The target was TumE, a toxin from Nostocales, in a sequence that may represent just one domain of the protein. Its site combined an exposed strand edge with a neighbouring hydrophobic groove between a helix and the sheet.

Target sequence: MSRKIIQGYLDEVEQLLINCSNVYIEEYSAVILTPERANLRIRIRFAIKYLLAVSEAFVVVNNQIEYVDYRYHFQAHIPHPPVSQSVISDF

Starting minibinder, 90 residues: MSEEKLKKLKEKLKEAEEKEKKLMKKYPGADDIVVLLYMLAIAEVFGLSDVDISFSKKGGGSSSSSPPPPNASVLADVISILADYVKKNQ

Structure prediction before any mutation:
């Protein structure tokens, strides 16, 4: 049954995220659109400067997950030096 | 490019190549993860402060013979690679 295959995949994803001790999950959204189709969105922080954004749209075909679409986006932004305190002191 | 940076780049690319060989044994369609490995190796060598890497794939509208990804193995490998990179660069 395709719904069970989708739920099995989502259960595996959840276990993976729970077992990640060094990450913070900013967003997790799993929407089952039909018994055969679902969308998954996750935002994962690796420390304050590092973000992984995951977007997956998938369908069940022949009892297997097949991706309709996916996007993985990793950003590692080192903060720039703080803006001068002179802006704040203008209060 | 300095000779020292080139030597370090070659070393890091060799490390990425060994990881690539392991991934390709796991699933032949690991091309996106391989790109991530090499881009992170380059970012490490050149000390890039801002890294912005994305990869995406739209499923074919017509029938496709490309291998399906394993269940959550792609996500697990991506997270593992990124966690290792973050640990080395904190």
């Amino acid at each position: 049954m395709s719904r069970k295959i989708i739920q099995g995949y989502l259960d595996e994803v959840e276990q993976l995220l729970i077992n990640c001790s060094n990450v913070y999950i900013e967003e997790y959204s799993a929407v089952i659109l039909t018994p055969e189709r679902a969308n998954l969105r996750i935002r994962i922080r690796f420390a304050i400067k590092y973000l992984l954004a995951v977007s997956e749209a998938f369908v069940v075909v022949n009892n297997q997950i097949e991706y309709v679409d996916y996007r993985y986006h990793f950003q590692a932004h080192i903060p720039h030096p703080p803006v001068s305190q002179s802006v704040i002191s203008d209060f | 490019m300095s000779e020292e940076k080139l030597k370090k780049l070659k070393e890091k690319l060799k490390e990425a190549e060994e990881k690539e060989k392991k991934l390709m044994k796991k699933y032949p369609g690991a091309d996106d993860i391989v790109v991530l490995l090499y881009m992170l190796a380059i970012a490490e060598v050149f000390g890039l402060s801002d890294v912005d890497i994305s990869f995406s794939k739209k499923g074919g509208g017509s029938s496709s013979s490309s291998p399906p990804p394993p269940n959550a193995s792609v996500l697990a490998d991506v997270i593992s690679i990124l966690a290792d990179y973050v640990k080395k660069n904190q």

All structures and binding effects described here came from computation, not experiment. At the outset, the binder's strand paired with the target's along Tyr70, Tyr72, Phe74 and Ala76, while its third helix laid Leu75, Ile79, Leu82 and Val86 into the groove. Each step began from the current lead, the best design up to that point.

The first step combined Lys58Gln and Leu82Pro, and predicted affinity fell far below that of the starting design. Binder Lys58 had rested against target Asp69, and Leu82 among target Phe46, Leu52 and Phe74. The variant had no reliable pose. Proline probably disrupted the third helix, though its effect was not separated from the strand change.

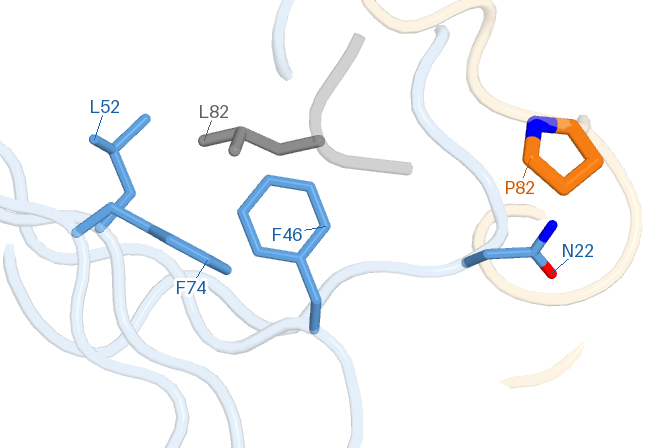
Leu82Pro overlaid on the earlier pose, with the old side chain gray, the new one orange, and target Asn22, Phe46, Leu52 and Phe74 blue. These views use one predicted model apiece and draw its polar contacts as dashes; the discussion ignores those that don't recur across predictions.

With Lys57Trp in place, modelled binding rose, and this variant became the current lead. The lysine, in the binder's strand, had contacted only target Tyr70. Tryptophan kept that packing and the backbone hydrogen bond, and also reached target Tyr67, Val68 and Asp69. Its broad ring seemed to cover a surface that a slender side chain had left exposed.

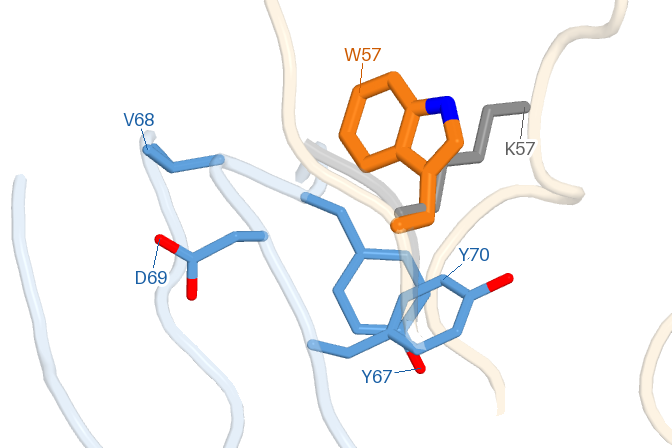
Lys57Trp beside target Tyr67, Val68, Asp69 and Tyr70.

The computation for Ser56Asp gave much weaker binding. This strand serine had packed against target Arg71, so one might have expected a salt bridge from aspartate, yet the binder could no longer be placed with confidence. Aspartate's poor fit to strand geometry, or the cost of partly burying its charge, may have outweighed any attraction.

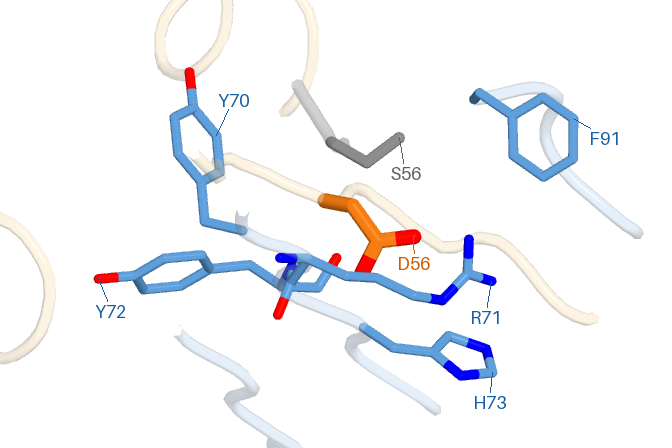
Ser56Asp superimposed on the earlier pose, near target Tyr70, Arg71, Tyr72 and His73.

The binder was next altered by Trp57Val and Leu82Ile, and its predicted grip loosened sharply. Valine only grazed target Tyr70, giving up the tryptophan's broad coverage. Isoleucine still met target Phe46, Leu52 and Phe74, but the pose shifted and the binder's strand lost packing against target Arg71 and His73. Either change could have contributed.

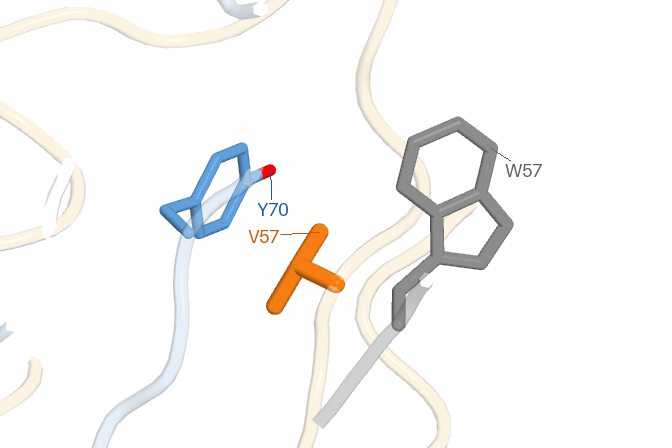
Trp57Val near target Tyr70, with the old binder laid onto the new pose.

The variant carrying Trp57Lys and Tyr85Leu was expected to bind far worse. No dependable pose emerged. Besides losing the tryptophan, it lost the third-helix ring that had lain against target Tyr50 and Phe74. Since the starting design had docked with Lys57, leucine was probably a poor substitute for that ring.

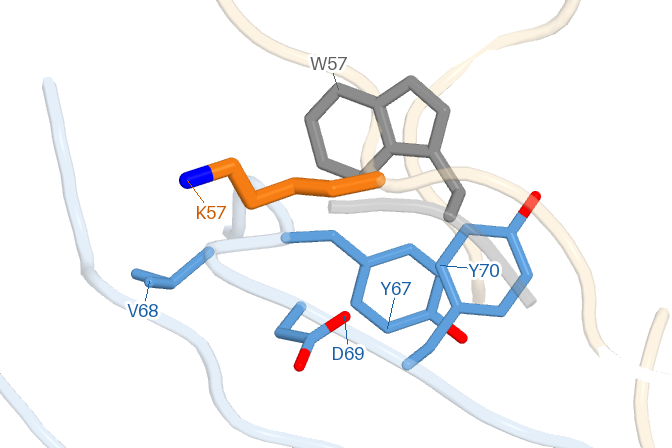
Trp57Lys with target Tyr67, Val68, Asp69 and Tyr70.

For Lys58Phe with Gly59Val, predicted affinity diminished relative to the current lead. At the end of the binder's strand, phenylalanine gave up the lysine's contact with target Asp69 and found no steady partner. Valine packed against target Glu66, Tyr67 and Val68 but lacked the glycine's backbone bond to Val68. Backbone bonds to target Phe74 and Ala76 went too, suggesting that local packing came at the expense of strand pairing.

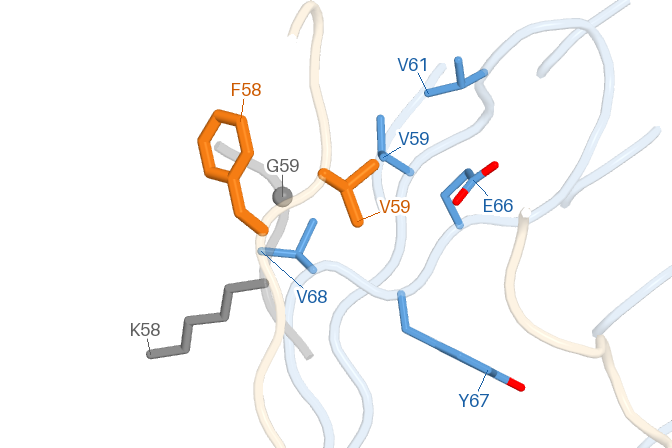
Gly59Val and Lys58Phe near target Glu66, Tyr67 and Val68, with the old binder fitted to the new pose.

With Pro67Ser in the binder's long loop, computed binding fell. Neither residue touched the target consistently, yet binder Asp32 lost its hydrogen bond to target Tyr70, and binder Trp57 and Lys58 lost packing against target Val68 and Asp69, respectively. Direct contacts did not explain this; perhaps proline's stiffness had helped organize the region.

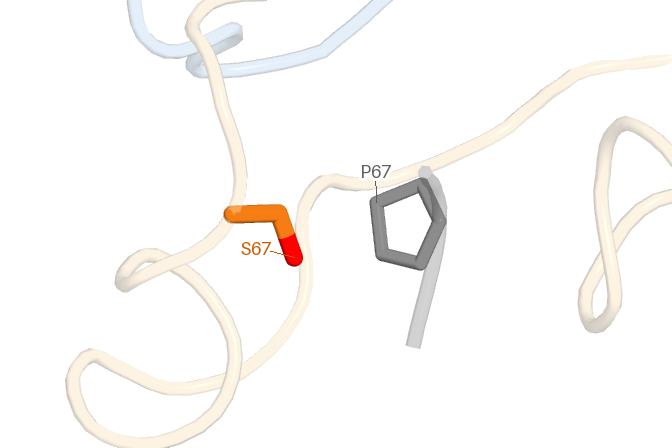
Pro67Ser with the old binder laid onto the new pose and no target residue near enough to draw.

Modelling Ile53Trp together with Asn71Phe gave far weaker binding. In the loop, phenylalanine gained packing against target Tyr9, Glu56, Tyr67, Tyr70 and Tyr72, where asparagine had made only glancing contact. But the pose moved: the backbone bond from binder position 53 passed from target Phe74 to Ala76, and binder Phe55 now paired with Phe74. The added bulk apparently pushed the strand out of register.

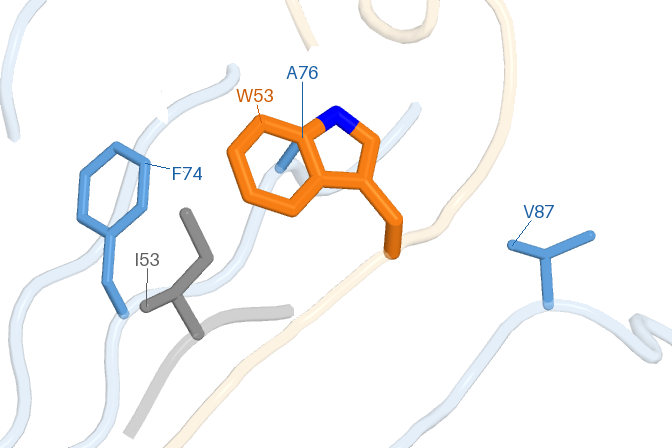
Ile53Trp near target Phe74, Ala76 and Val87, with the old binder superimposed on the new pose.

Ile53Leu and Pro70Trp were then introduced, and the modelled grip loosened. Leucine preserved the strand's backbone bond to target Phe74. The loop proline, however, had nestled against target Tyr9, Ile65, Glu66 and Tyr67, whereas tryptophan reached only Tyr67. That lost fit was a plausible cause, although leucine's lower preference for strands may also have mattered.

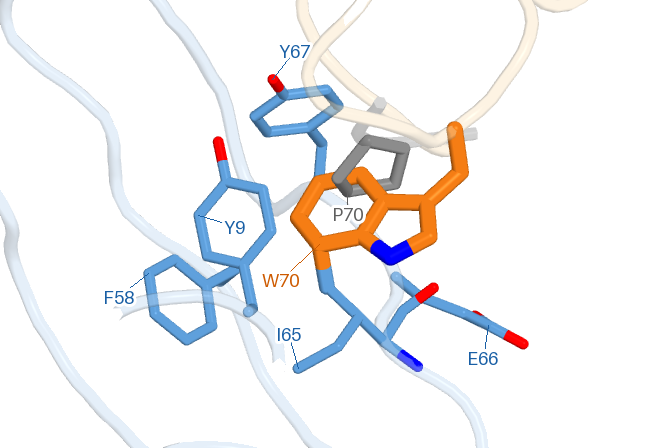
Pro70Trp with target Tyr9, Phe58, Ile65, Glu66 and Tyr67.

The Asp52Arg and Ala72Trp variant was predicted to bind much worse. Binder Asp52 had hydrogen-bonded to target His73, and Ala72, in the third helix, had sat against target Glu12. Afterwards no convincing pose remained. Reversing a charge on the strand or crowding the helix contact could each have been responsible.

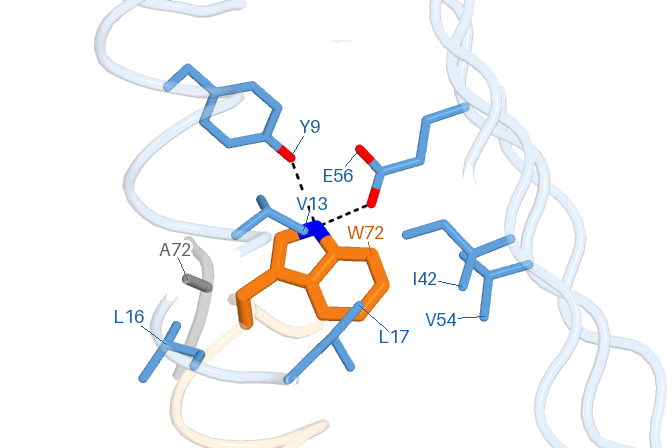
Ala72Trp amid target Tyr9, Val13, Leu16, Leu17 and Val54.

For Asp50Glu with Val51Ile, predicted affinity improved, and both changes joined Trp57 in the current lead. At the start of the binder's strand, aspartate had only brushed target Ala76 and His77. The longer glutamate packed against and hydrogen-bonded to His77, while its backbone paired with target Val87. Isoleucine kept the valine's contacts with target Ala76 and added Phe74. A little extra reach seemed useful, though neither change was tested alone.

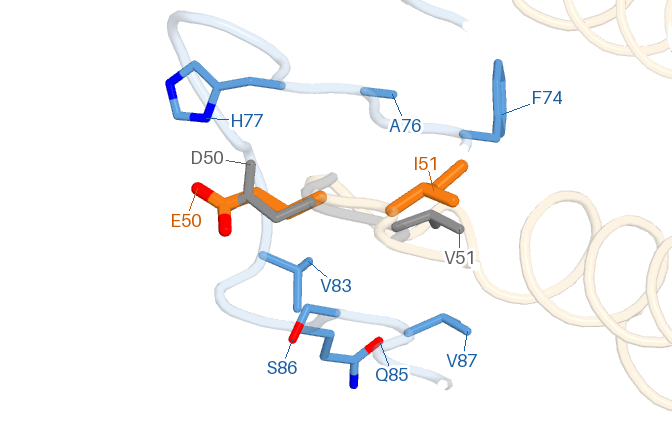
Val51Ile and Asp50Glu beside target Phe74, Ala76, His77 and Val87.

With Leu40Val and Pro70Asp in place, expected binding dropped steeply. Leu40, in the binder's second helix, had touched target Phe74, and Pro70 had lain against target Ile65, Glu66 and Tyr67. The variant's placement was uncertain, but valine may have fallen short of Phe74, and aspartate may have been repelled by Glu66.

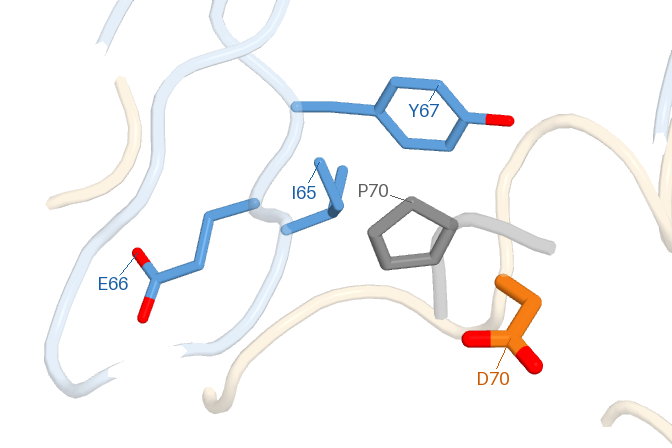
Pro70Asp overlaid on the earlier pose, beside target Ile65, Glu66 and Tyr67.

The calculation for Phe55Tyr with Trp57Lys returned far weaker binding. The backbone partner of binder position 55 slipped from target Tyr72 to Tyr70, and that of position 57 from Tyr70 to Val68. Bonds to target His77 and Ile78 vanished at the strand's other end. This was consistent with the tryptophan helping to hold the register, without isolating its role.

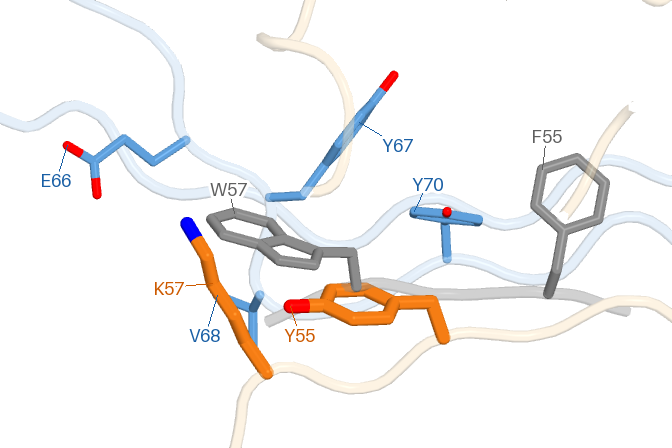
Trp57Lys and Phe55Tyr near target Glu66, Tyr67, Val68 and Tyr70, with the old binder laid onto the new pose.

The binder's third helix was altered by Leu75Ile and Leu82Gln, and its computed hold weakened greatly. Leu75 had contacted target Leu16, and Leu82 the cluster of target Phe46, Leu52 and Phe74. No trustworthy pose was found. A polar amide probably suited that oily pocket badly, and beta-branched isoleucine may also have fitted the helix less well.

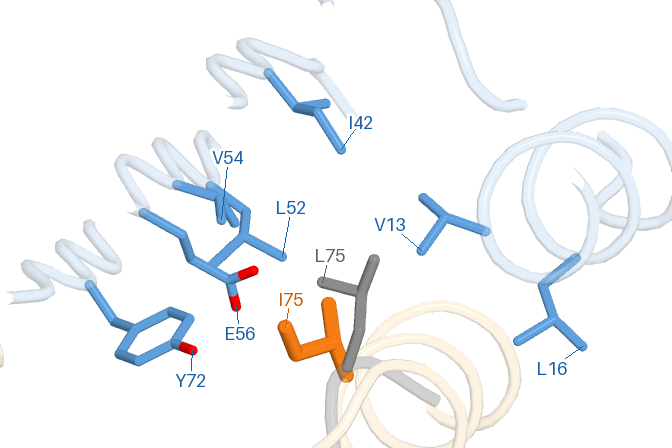
Leu75Ile among target Val13, Leu16, Val54 and Tyr72.

The Asp52Gly and Ser54Thr variant was predicted to bind about equally well, and the current lead stayed. Glycine gave up the aspartate's hydrogen bond to target His73. Threonine now bonded to that histidine and packed against target Arg71, replacing the serine's bonds to Arg71 and Asp90. Both strand positions lost backbone pairing with the target's C-terminal segment, and bonds to target His77 and Ile78 also disappeared. Some contacts were gained elsewhere, but they did not readily explain the level result.

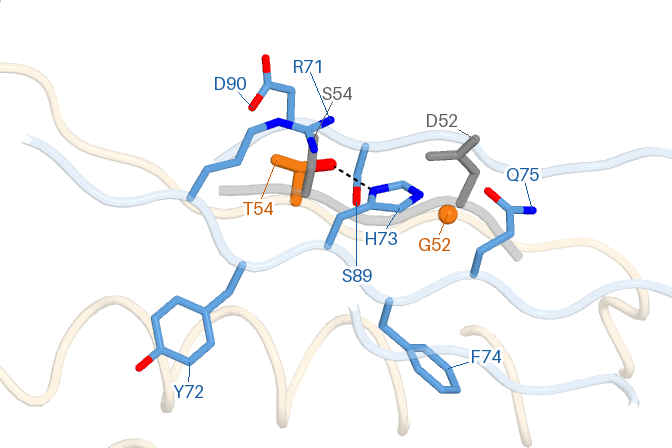
Ser54Thr and Asp52Gly with target Arg71, His73, Gln75, Ser89 and Asp90.

For Phe55Tyr with Asn71Ser, predicted affinity improved, and the pair entered the current lead. With binder Trp57 present this time, tyrosine kept the phenylalanine's backbone bond to target Tyr72 and its packing against Tyr72 and Phe91, while adding Tyr70. The loop serine, like the asparagine, hardly met the target. Binder Pro67 and Leu75 gained contact with target Tyr70 and Tyr72, respectively, although binder Val78 left target Leu52. Fuller aromatic packing was a likely contributor, but the serine could have helped too.

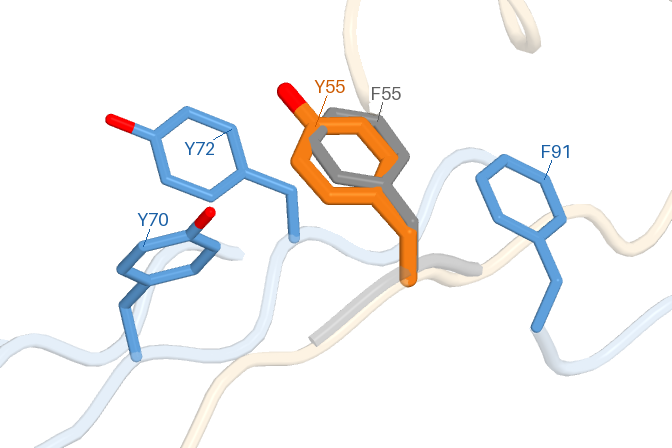
Phe55Tyr beside target Tyr70, Tyr72 and Phe91.

That design was the best overall. It carried Asp50Glu, Val51Ile, Phe55Tyr, Lys57Trp and Asn71Ser, had a confidently modelled interface, and was predicted to bind far better than the start.

Final sequence: MSEEKLKKLKEKLKEAEEKEKKLMKKYPGADDIVVLLYMLAIAEVFGLSEIDISYSWKGGGSSSSSPPPPSASVLADVISILADYVKKNQ

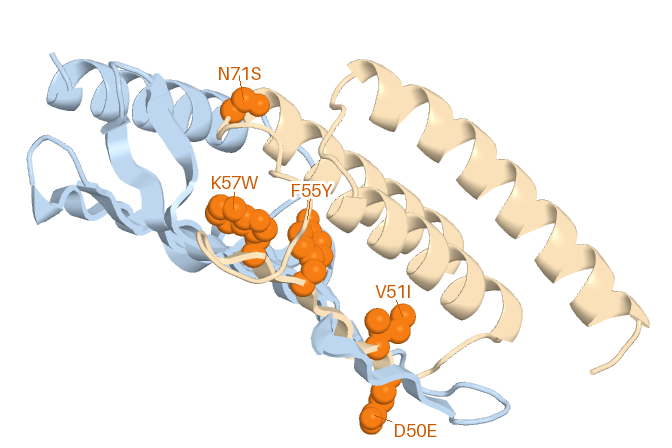
The whole final complex, with the target pale blue, the binder pale orange, and side chains differing from the start shown as orange spheres.

The predictions favored a binder strand held in register with target Tyr70 through Ala76, and in the best design its other edge also paired with the target's C-terminal segment. The clearest side-chain preference was for a broad aromatic at binder position 57, where tryptophan helped on its own. Glutamate at 50 near target His77, isoleucine at 51 against Phe74, and tyrosine at 55 among the target's rings were favored as parts of paired changes. Binder positions 52 and 54 tolerated a joint replacement.

In the groove, the favored designs kept an intact helix with aliphatic side chains at binder positions 75, 79, 82 and 86, a small residue at 72 and tyrosine at 85, supported by Leu40. They also retained Ser56, Gly59 and the loop prolines at 67 and 70. The predictions argued directly against aspartate at 56 and serine at 67. Less directly, through paired changes, they argued against proline or a polar residue at 82, and against added bulk that gained local contacts while disturbing the strand's backbone pairing.